The target is an ABC transporter substrate-binding protein from Rhodococcus, possibly a single domain of it.

Target sequence: MDEKRQHATYDKLSAIAPTVGPPPGLSTAYGTTVEQQTELVAKALGKEAEGKALLSGLDAKFDAAIAANPSFAGKTAAVGAYSIDGYGAYVPGDARADFMTRLGFTIPTAITEKATGNFYIPVANENLNLFDADLTVLLPIFLDSSAFANDPLLRAIPSAQEGHLLILDDPALVNAFSSGSVPGLTYAIDNAVPKFASTLVA

Starting nanobody, numbered sequentially like the target: EVQLVESGGGQVETGGSLRLSCQASGSISSIYFMAWFRQRPGKEREFVATIIARTGTTTYGSSVKGRFTISRDNAKSTVYLQMNSLKPEDTAVYYCYANGYYGTSWGQGTQVTVSS

Predicted complex (target, then binder):
């Protein structure tokens, strides 16, 4: 249902302005980006100037984060989750992957090569090396991080052994990072980006 | 999608200058920032300079600050790296980089060789 609507919306928007996929954490009829969704809501409310101001403020936050963290540019970042279905990786088109690329990271080719039109791919326990990157970020989905934080298979991947594995386990931060909204992304810039920076250099 | 074409590399003596150019094409309105990186012989690729598309704010690596200047010409969709007071340790392949809404792009690189 939501996947079929998101796929159809993605195809339409890709013909007009190529997008990387729908924003996660926000259920939209059309699976649009934060920019497109904000503009759509603002237009529906007759508040286009306010919508543009919100997007401009978000861009200013990202630009400041980039300027403060030039070392992100050109580094790889793998972003994934652990849920009742096990591990999975976010791919371009998911807000969490797109957040990382907006900061100047690249999603590892090993992950993007496995994308088949989905924005989330399952990762089997024998394939956890897919998460190896300059920075690895994992978040719990609807469970406590203790379900996976000390998993020996996860801890064996090279980025974990190097101290470059970040588990985002604060529920407010997980929700903000996953939200695909201007307030959520603003909170994630203020609270997750410093963690990315400190983890990348550990 | 953004394509990047570098030019301006070559040989120069110590103390000399070169200007690198990087012309962007495609979805250029989607670019968040552009940057220059370099890869010196036997080293990892390293950051040289950034320019934020929205504001023109620039940032430099410590080894090049004061000697290199990143700039842009929006009418030509081109970013420049002016390299002054060149040293033999600046010898590298220089790469243009763009980060944008649709992902990241790298140029193919241009060789800069600084002779003693």
């Amino acid at each position: 249902m939501d996947e079929k609507r998101q796929h159809a919306t993605y195809d339409k928007l890709s013909a007009i302005a190529p997008t990387v996929g729908p924003p996660p954490g926000l259920s939209t009829a059309y699976g649009t980006t934060v920019e497109q969704q904000t503009e759509l809501v603002a237009k529906a409310l007759g508040k286009e100037a306010e919508g543009k101001a919100l997007l401009s403020g978000l861009d200013a936050k990202f630009d400041a984060a980039i300027a403060a963290n030039p070392s992100f540019a050109g580094k790889t970042a793998a972003v994934g989750a652990y849920s009742i279905d096990g591990y999975g990786a976010y791919v371009p088109g998911d807000a969490r992957a797109d957040f990382m690329t907006r900061l100047g990271f690249t999603i590892p080719t090993a992950i993007t090569e496995k994308a088949t039109g989905n924005f989330y791919i399952p990762v089997a326990n024998e394939n956890l090396n897919l998460f190896d990157a300059d920075l690895t970020v994992l978040l719990p989905i609807f469970l406590d991080s203790s379900a996976f934080a000390n998993d020996p298979l996860l801890r064996a991947i090279p980025s974990a052994q190097e101290g470059h594995l970040l588990i985002l386990d604060d529920p407010a931060l997980v929700n903000a990072f996953s939200s695909g909204s201007v307030p959520g992304l603003t909170y994630a810039i203020d609270n997750a980006v410093p963690k990315f920076a400190s983890t990348l250099v550990a | 999608e953004v394509q990047l074409v570098e030019s301006g590399g070559g040989q120069v003596e110590t103390g000399g200058s070169l200007r690198l150019s990087c012309q962007a094409s495609g979805s250029i309105s989607s670019i968040y920032f552009m940057a220059w990186f370099r890869q010196r012989p036997g080293k990892e690729r390293e950051f040289v300079a950034t320019i934020i598309a929205r504001t023109g704010t620039t940032t430099y690596g410590s080894s090049v600050k004061g000697r290199f200047t990143i700039s842009r010409d929006n009418a030509k969709s081109t970013v420049y790296l002016q390299m002054n007071s060149l040293k033999p340790e600046d010898t590298a392949v220089y790469y243009c980089y763009a980060n944008g809404y649709y992902g990241t792009s790298w140029g193919q690189g241009t060789q800069v060789t600084v002779s003693s």

Every structure, and the effect of every replacement, is inferred by computation rather than measured.

## Mutant 1: position 59

Q: The template, or best design so far, begins as the starting nanobody. How does T to S at position 59 rate as a change to its binding?

A: Harmful, the prediction suggests. In the binder's CDR2, T59 rests against P70 on a target helix. Serine keeps that contact and adds a hydrogen bond to the backbone of target A67, so the contacts do not explain the loss. Threonine's methyl group may help the local fit. T59 stays.

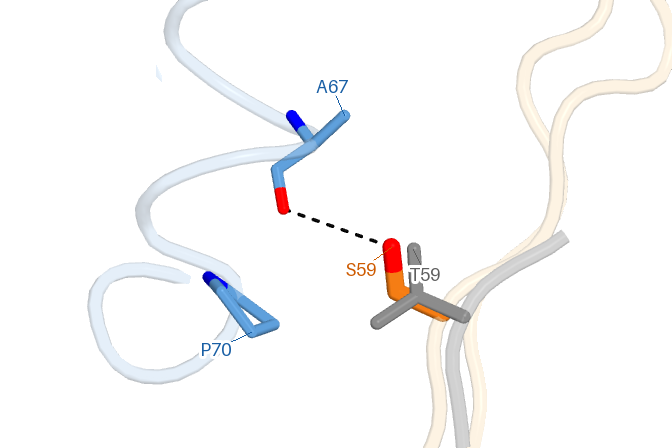
T to S at position 59 near target A67 and P70, with the old side chain gray, the new one orange and target residues blue. Only one of the repeated predictions is pictured each time, with dashes for its possible hydrogen bonds; the text follows the consensus of the predictions, so the two can differ.

## Mutant 2: position 102

Q: Would one anticipate weaker binding than the template's with Y to P at position 102?

A: No, comparable binding is predicted. The binder's Y102, in CDR3, has no consistent contact with the target, and proline only grazes target T101. There seems to be little to lose or gain here in this template, which keeps Y102.

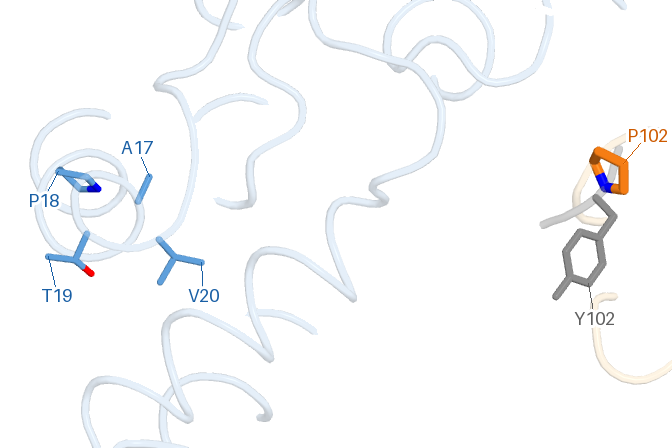
Y to P at position 102, with target A17, P18, T19 and V20.

## Mutant 3: position 97

Q: With Y to Q at position 97, is binding stronger or weaker?

A: Much weaker, by prediction. The binder's Y97, in CDR3, lies against target A73 and hydrogen bonds to the backbone of target G104, both in loops. The mutant cannot be placed on the target with confidence. Glutamine can form hydrogen bonds, but it probably lacks the reach and flat surface to do both jobs. Y97 stays.

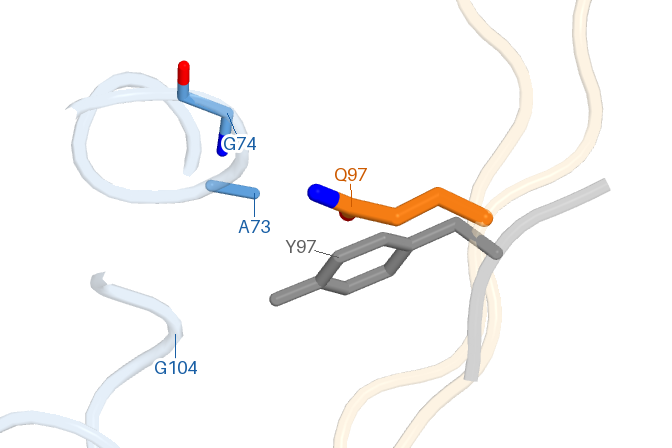
Y to Q at position 97, with target A73, G74 and G104.

## Mutant 4: positions 32 and 52

Q: How do Y to K at position 32 and I to D at position 52 rate together?

A: Very harmful, according to the model, which finds no reliable pose. The binder's Y32 (CDR1) leans on target R102, and its I52 (CDR2) on target D63 and I66. Each replacement would trade a largely nonpolar surface for a charge near a like charge. Either could be responsible, and neither is kept.

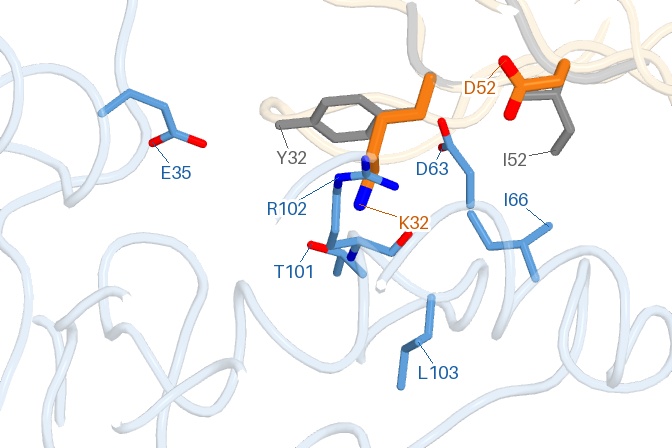
Y to K at position 32 and I to D at position 52, laid onto the template's pose near target D63, I66 and R102.

## Mutant 5: position 32

Q: Should Y to R at position 32 bind less well than the template?

A: Yes, far weaker binding is anticipated, and the pose becomes uncertain. This mutant isolates the binder's Y32. An aromatic ring is a good partner for an arginine such as target R102, so losing the ring is a likely cause, perhaps compounded by charge repulsion. Y32 stays.

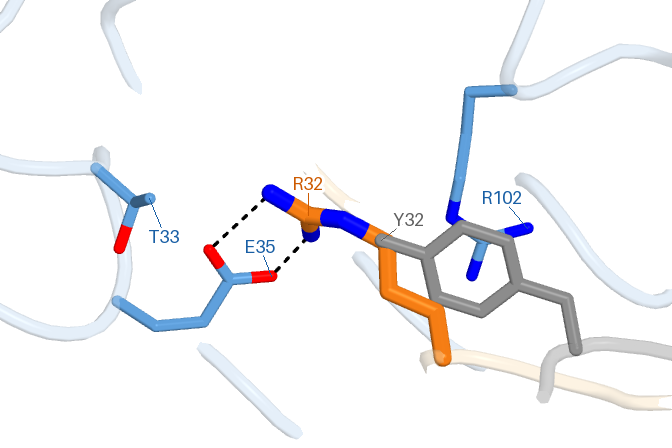
Y to R at position 32, with target T33, E35 and R102.

## Mutant 6: positions 52 and 101

Q: Which word fits binding with I to F at position 52 and Y to D at position 101: stronger or weaker?

A: Stronger, as modelled. The binder's F52 keeps isoleucine's contacts with target D63 and I66 and extends to A67, suggesting that the broader ring covers this helix better. In CDR3, Y101 lies against target T33, whereas D101 meets target P24 and G25. The credit cannot be divided, and both replacements enter the template.

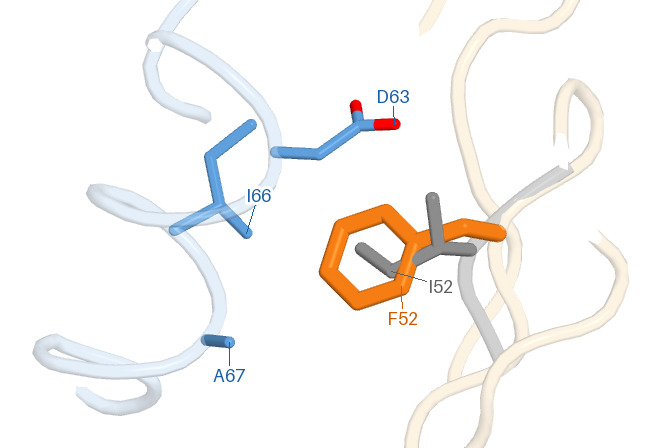
I to F at position 52, with target D63, I66 and A67.

## Mutant 7: positions 54 and 101

Q: Rate R to V at position 54 combined with D to F at position 101.

A: The computed effect is very harmful, with no dependable pose. The binder's R54, in CDR2, touches target D59 and A60 and forms a salt bridge with D63. Valine is too short and lacks the charge to serve this acidic patch. Phenylalanine may also fit poorly where the binder's D101 meets target P24 and G25, so the cause is unresolved. Neither is kept.

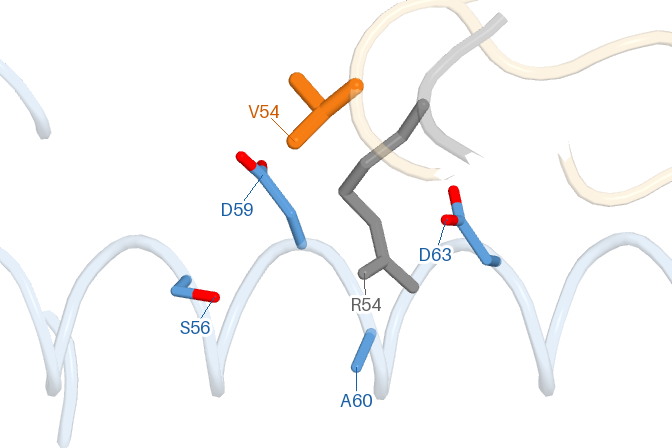
R to V at position 54, with target D59, A60 and D63.

## Mutant 8: positions 33 and 59

Q: Would one expect poorer binding with F to I at position 33 and T to K at position 59?

A: Yes, much poorer binding is expected, and no clear pose emerges. The binder's F33, in CDR1, spans target I66, A73 and G104, while its T59 now rests on target A67. Isoleucine may not cover the same area as the ring, and lysine brings a long, charged chain to a small nonpolar contact. Either could matter, and the template is unchanged.

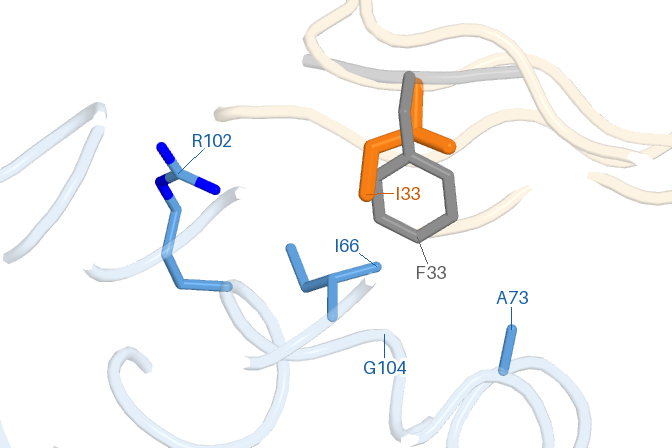
F to I at position 33, laid onto the template's pose near target I66, A73 and G104.

## Mutant 9: positions 52 and 101

Q: Is binding stronger or weaker with F to Y at position 52 and D to Y at position 101?

A: Far weaker, the model predicts, and it settles on no pose. The binder's F52 lies along target D63, I66 and A67, where an added hydroxyl might be crowded or lack a partner. Restoring the starting tyrosine at binder position 101 also removes the aspartate beside target P24 and G25. The effects cannot be separated, and both replacements are dropped.

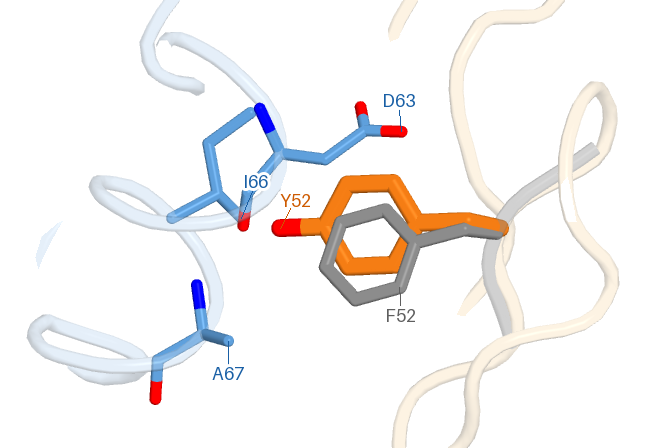
F to Y at position 52, laid onto the template's pose near target D63, I66 and A67.

## Mutant 10: position 104

Q: How does T to L at position 104 rate as a change to binding?

A: Very harmful, on the prediction. The binder's T104, in CDR3, hydrogen bonds to T106 in a target loop. With leucine, the binder's placement is uncertain. Leucine is bulkier and its side chain cannot hydrogen bond, which suggests that this spot prefers a compact polar group. The template keeps T104.

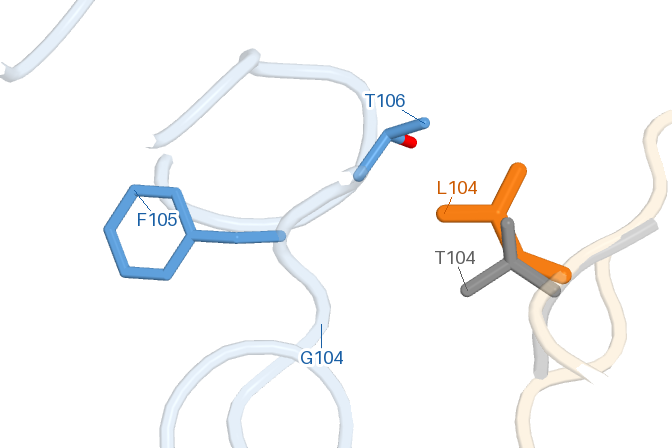
T to L at position 104, with target G104, F105 and T106.

## Mutant 11: positions 55 and 104

Q: Would one anticipate weaker binding with T to S at position 55 and T to N at position 104?

A: No, better binding is predicted. In the binder's CDR2, T55 has no lasting target contact, and S55 just brushes target D63. The binder's N104 hydrogen bonds to the backbone of target F105, in place of threonine's bond to T106; an amide is well suited to exposed backbone. Meanwhile, the binder's R54 leaves target A60 and moves its salt bridge from D63 to D59. Any of these changes could contribute, and both replacements join the template.

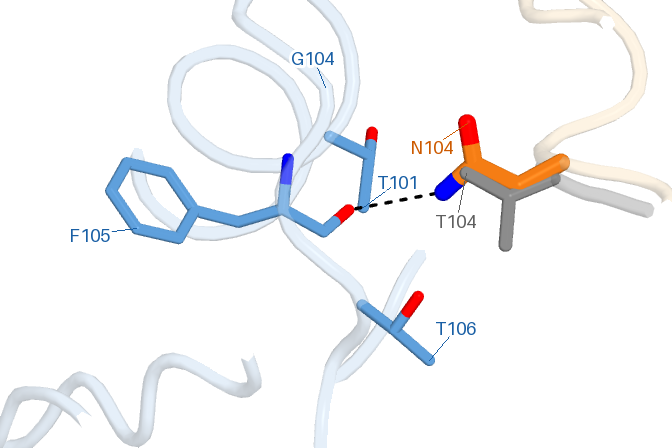
T to N at position 104, with target G104, F105 and T106.

## Mutant 12: positions 33 and 52

Q: Pick the word for binding with F to N at position 33 and F to V at position 52: stronger or weaker?

A: Weaker, by a wide predicted margin. The binder's N33 still touches target I66, as F33 does, but V52 keeps only target D63, giving up I66 and A67. The pose shifts: binder N99 gains a hydrogen bond to the backbone of target R102, binder N104 switches from the backbone of target F105 to that of G104, and framework W106 leaves target G74. The new bonds apparently cannot make up for losing the two rings. Both phenylalanines stay.

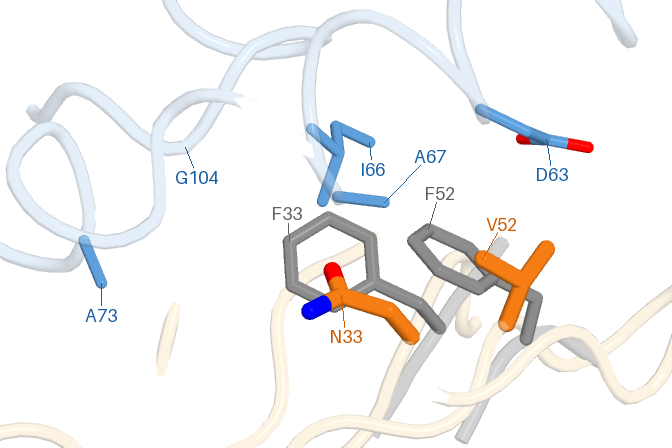
F to V at position 52 and F to N at position 33, with target D63, I66, A67 and A73.

## Mutant 13: position 32

Q: Rate Y to S at position 32 as a change to binding.

A: Very harmful in the model, with no trustworthy pose. Serine keeps a hydroxyl but lacks the ring that the binder's Y32 sets against target R102. Because serine is uncharged, repulsion cannot explain every loss at this position; the ring itself seems to matter. Y32 stays.

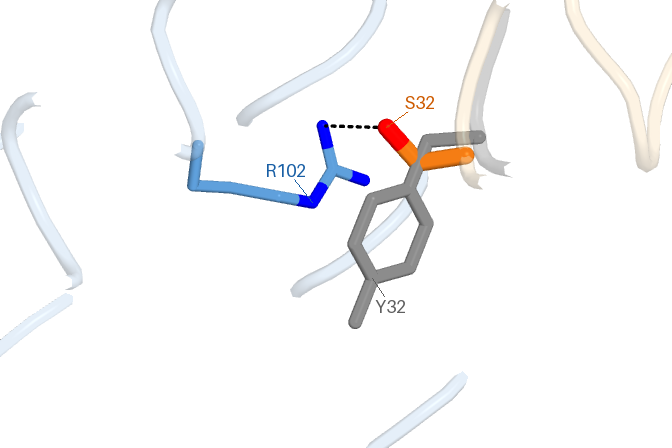
Y to S at position 32, with target R102.

## Mutant 14: position 104

Q: Should N to H at position 104 bind less well than the template?

A: Yes, much weaker binding is anticipated, and the pose is left in doubt. The binder's N104 hydrogen bonds to the backbone of target F105. Histidine is also polar, but its ring is larger and presents its bonding atoms differently. Taken with the leucine result, this suggests that size and geometry count as well as polarity. N104 stays.

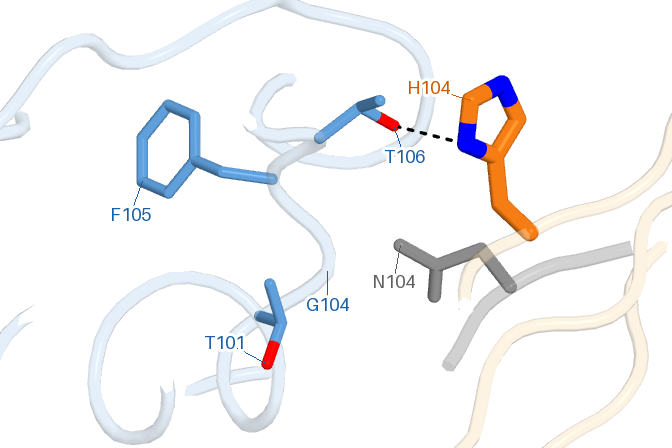
N to H at position 104, with target G104, F105 and T106.

## Mutant 15: positions 55 and 97

Q: With S to H at position 55 and Y to R at position 97, is binding stronger or weaker?

A: Far weaker, as computed, with no convincing placement. The binder's S55 only skims target D63, while its Y97 rests on target A73 and bonds to the backbone of G104. Given the glutamine result, losing that tyrosine is the likelier cause, although histidine may contribute. Neither is kept.

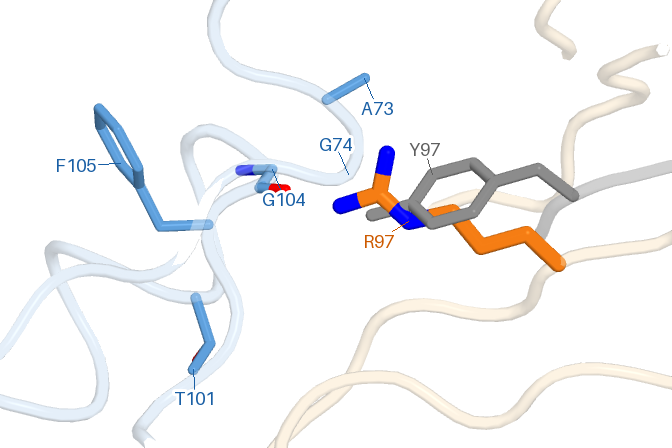
Y to R at position 97, with target A73, G74 and G104.

## Mutant 16: positions 32 and 52

Q: How do Y to N at position 32 and F to N at position 52 rate together?

A: Very harmful, the prediction indicates, and the pose is unresolved. Small polar amides replace the binder's rings against target R102 and against target D63, I66 and A67. Losing Y32 could be enough, judging by the single replacements there, so this says little about position 52. The template is unchanged.

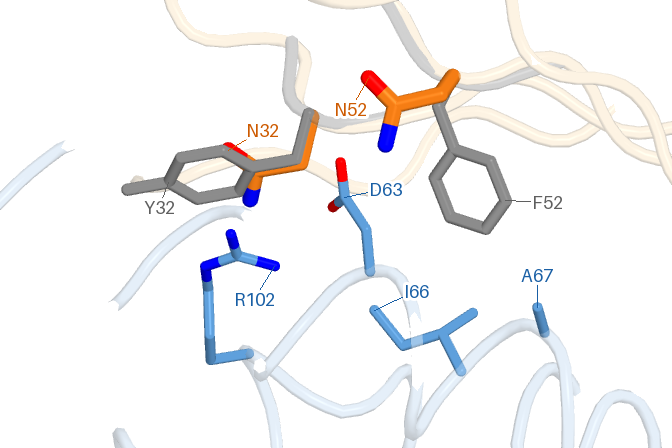
F to N at position 52 and Y to N at position 32, laid onto the template's pose near target D63, I66, A67 and R102.

## Mutant 17: position 100

Q: Would one expect poorer binding with G to Y at position 100?

A: No, better binding is expected. The binder's G100, in CDR3, makes no regular contact with the target, and tyrosine comes only fleetingly near target T101. So faint a contact hardly explains the gain, though replacing a flexible glycine might steady the loop. Y100 enters the template.

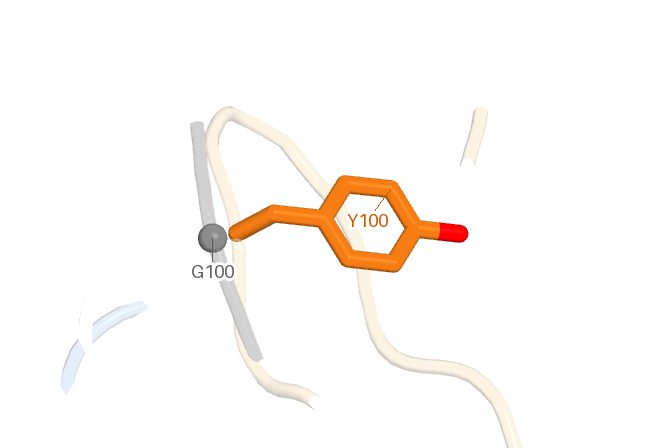
G to Y at position 100, with no target residue close enough to be drawn.

## The overall best design

Final sequence: EVQLVESGGGQVETGGSLRLSCQASGSISSIYFMAWFRQRPGKEREFVATIFARSGTTTYGSSVKGRFTISRDNAKSTVYLQMNSLKPEDTAVYYCYANYDYGNSWGQGTQVTVSS

This design carries I to F at position 52, T to S at position 55, G to Y at position 100, Y to D at position 101 and T to N at position 104. It is predicted to bind far better than the starting nanobody, with a confidently modelled interface.

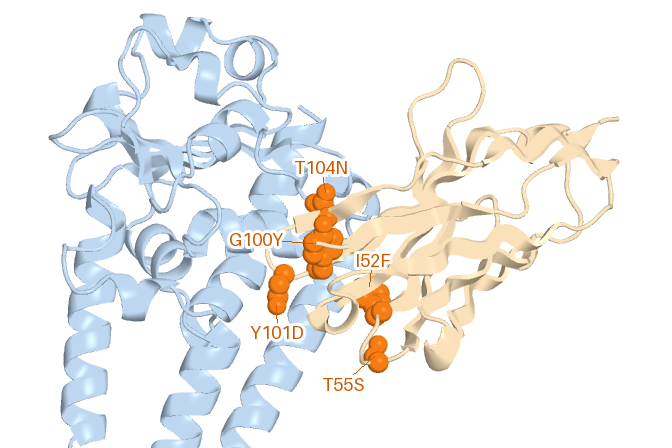
The final complex, with the target pale blue, the binder pale orange and side chains that differ from the start as orange spheres.

## What this target wants

The predictions favor aromatic side chains over the target's helices and neighboring loops. Single replacements best support binder Y32 against target R102, and binder Y97 against target A73 and the G104 backbone. Paired replacements also point to binder F33 on target I66 and binder F52 along target D63, I66 and A67. Framework residues F37, F47 and W106, never varied, cover target A73, P70 and G74, respectively.

Among polar contacts, the predictions favor a compact hydrogen-bonding side chain at binder position 104, where asparagine finally reaches both target T106 and the F105 backbone. The binder's R54 pairs with target D59, and its N99 bonds to the backbone of target T101, though neither is tested alone. Binder Y102 ends up against target D98. Tyrosine is preferred to glycine at binder position 100, and threonine to serine at 59, for reasons the contacts leave unclear.

The changes to avoid, on these predictions, are trading the binder's interface rings for small or charged side chains and adding bulk at its position 104. An extra hydrogen bond is no assurance of better predicted binding.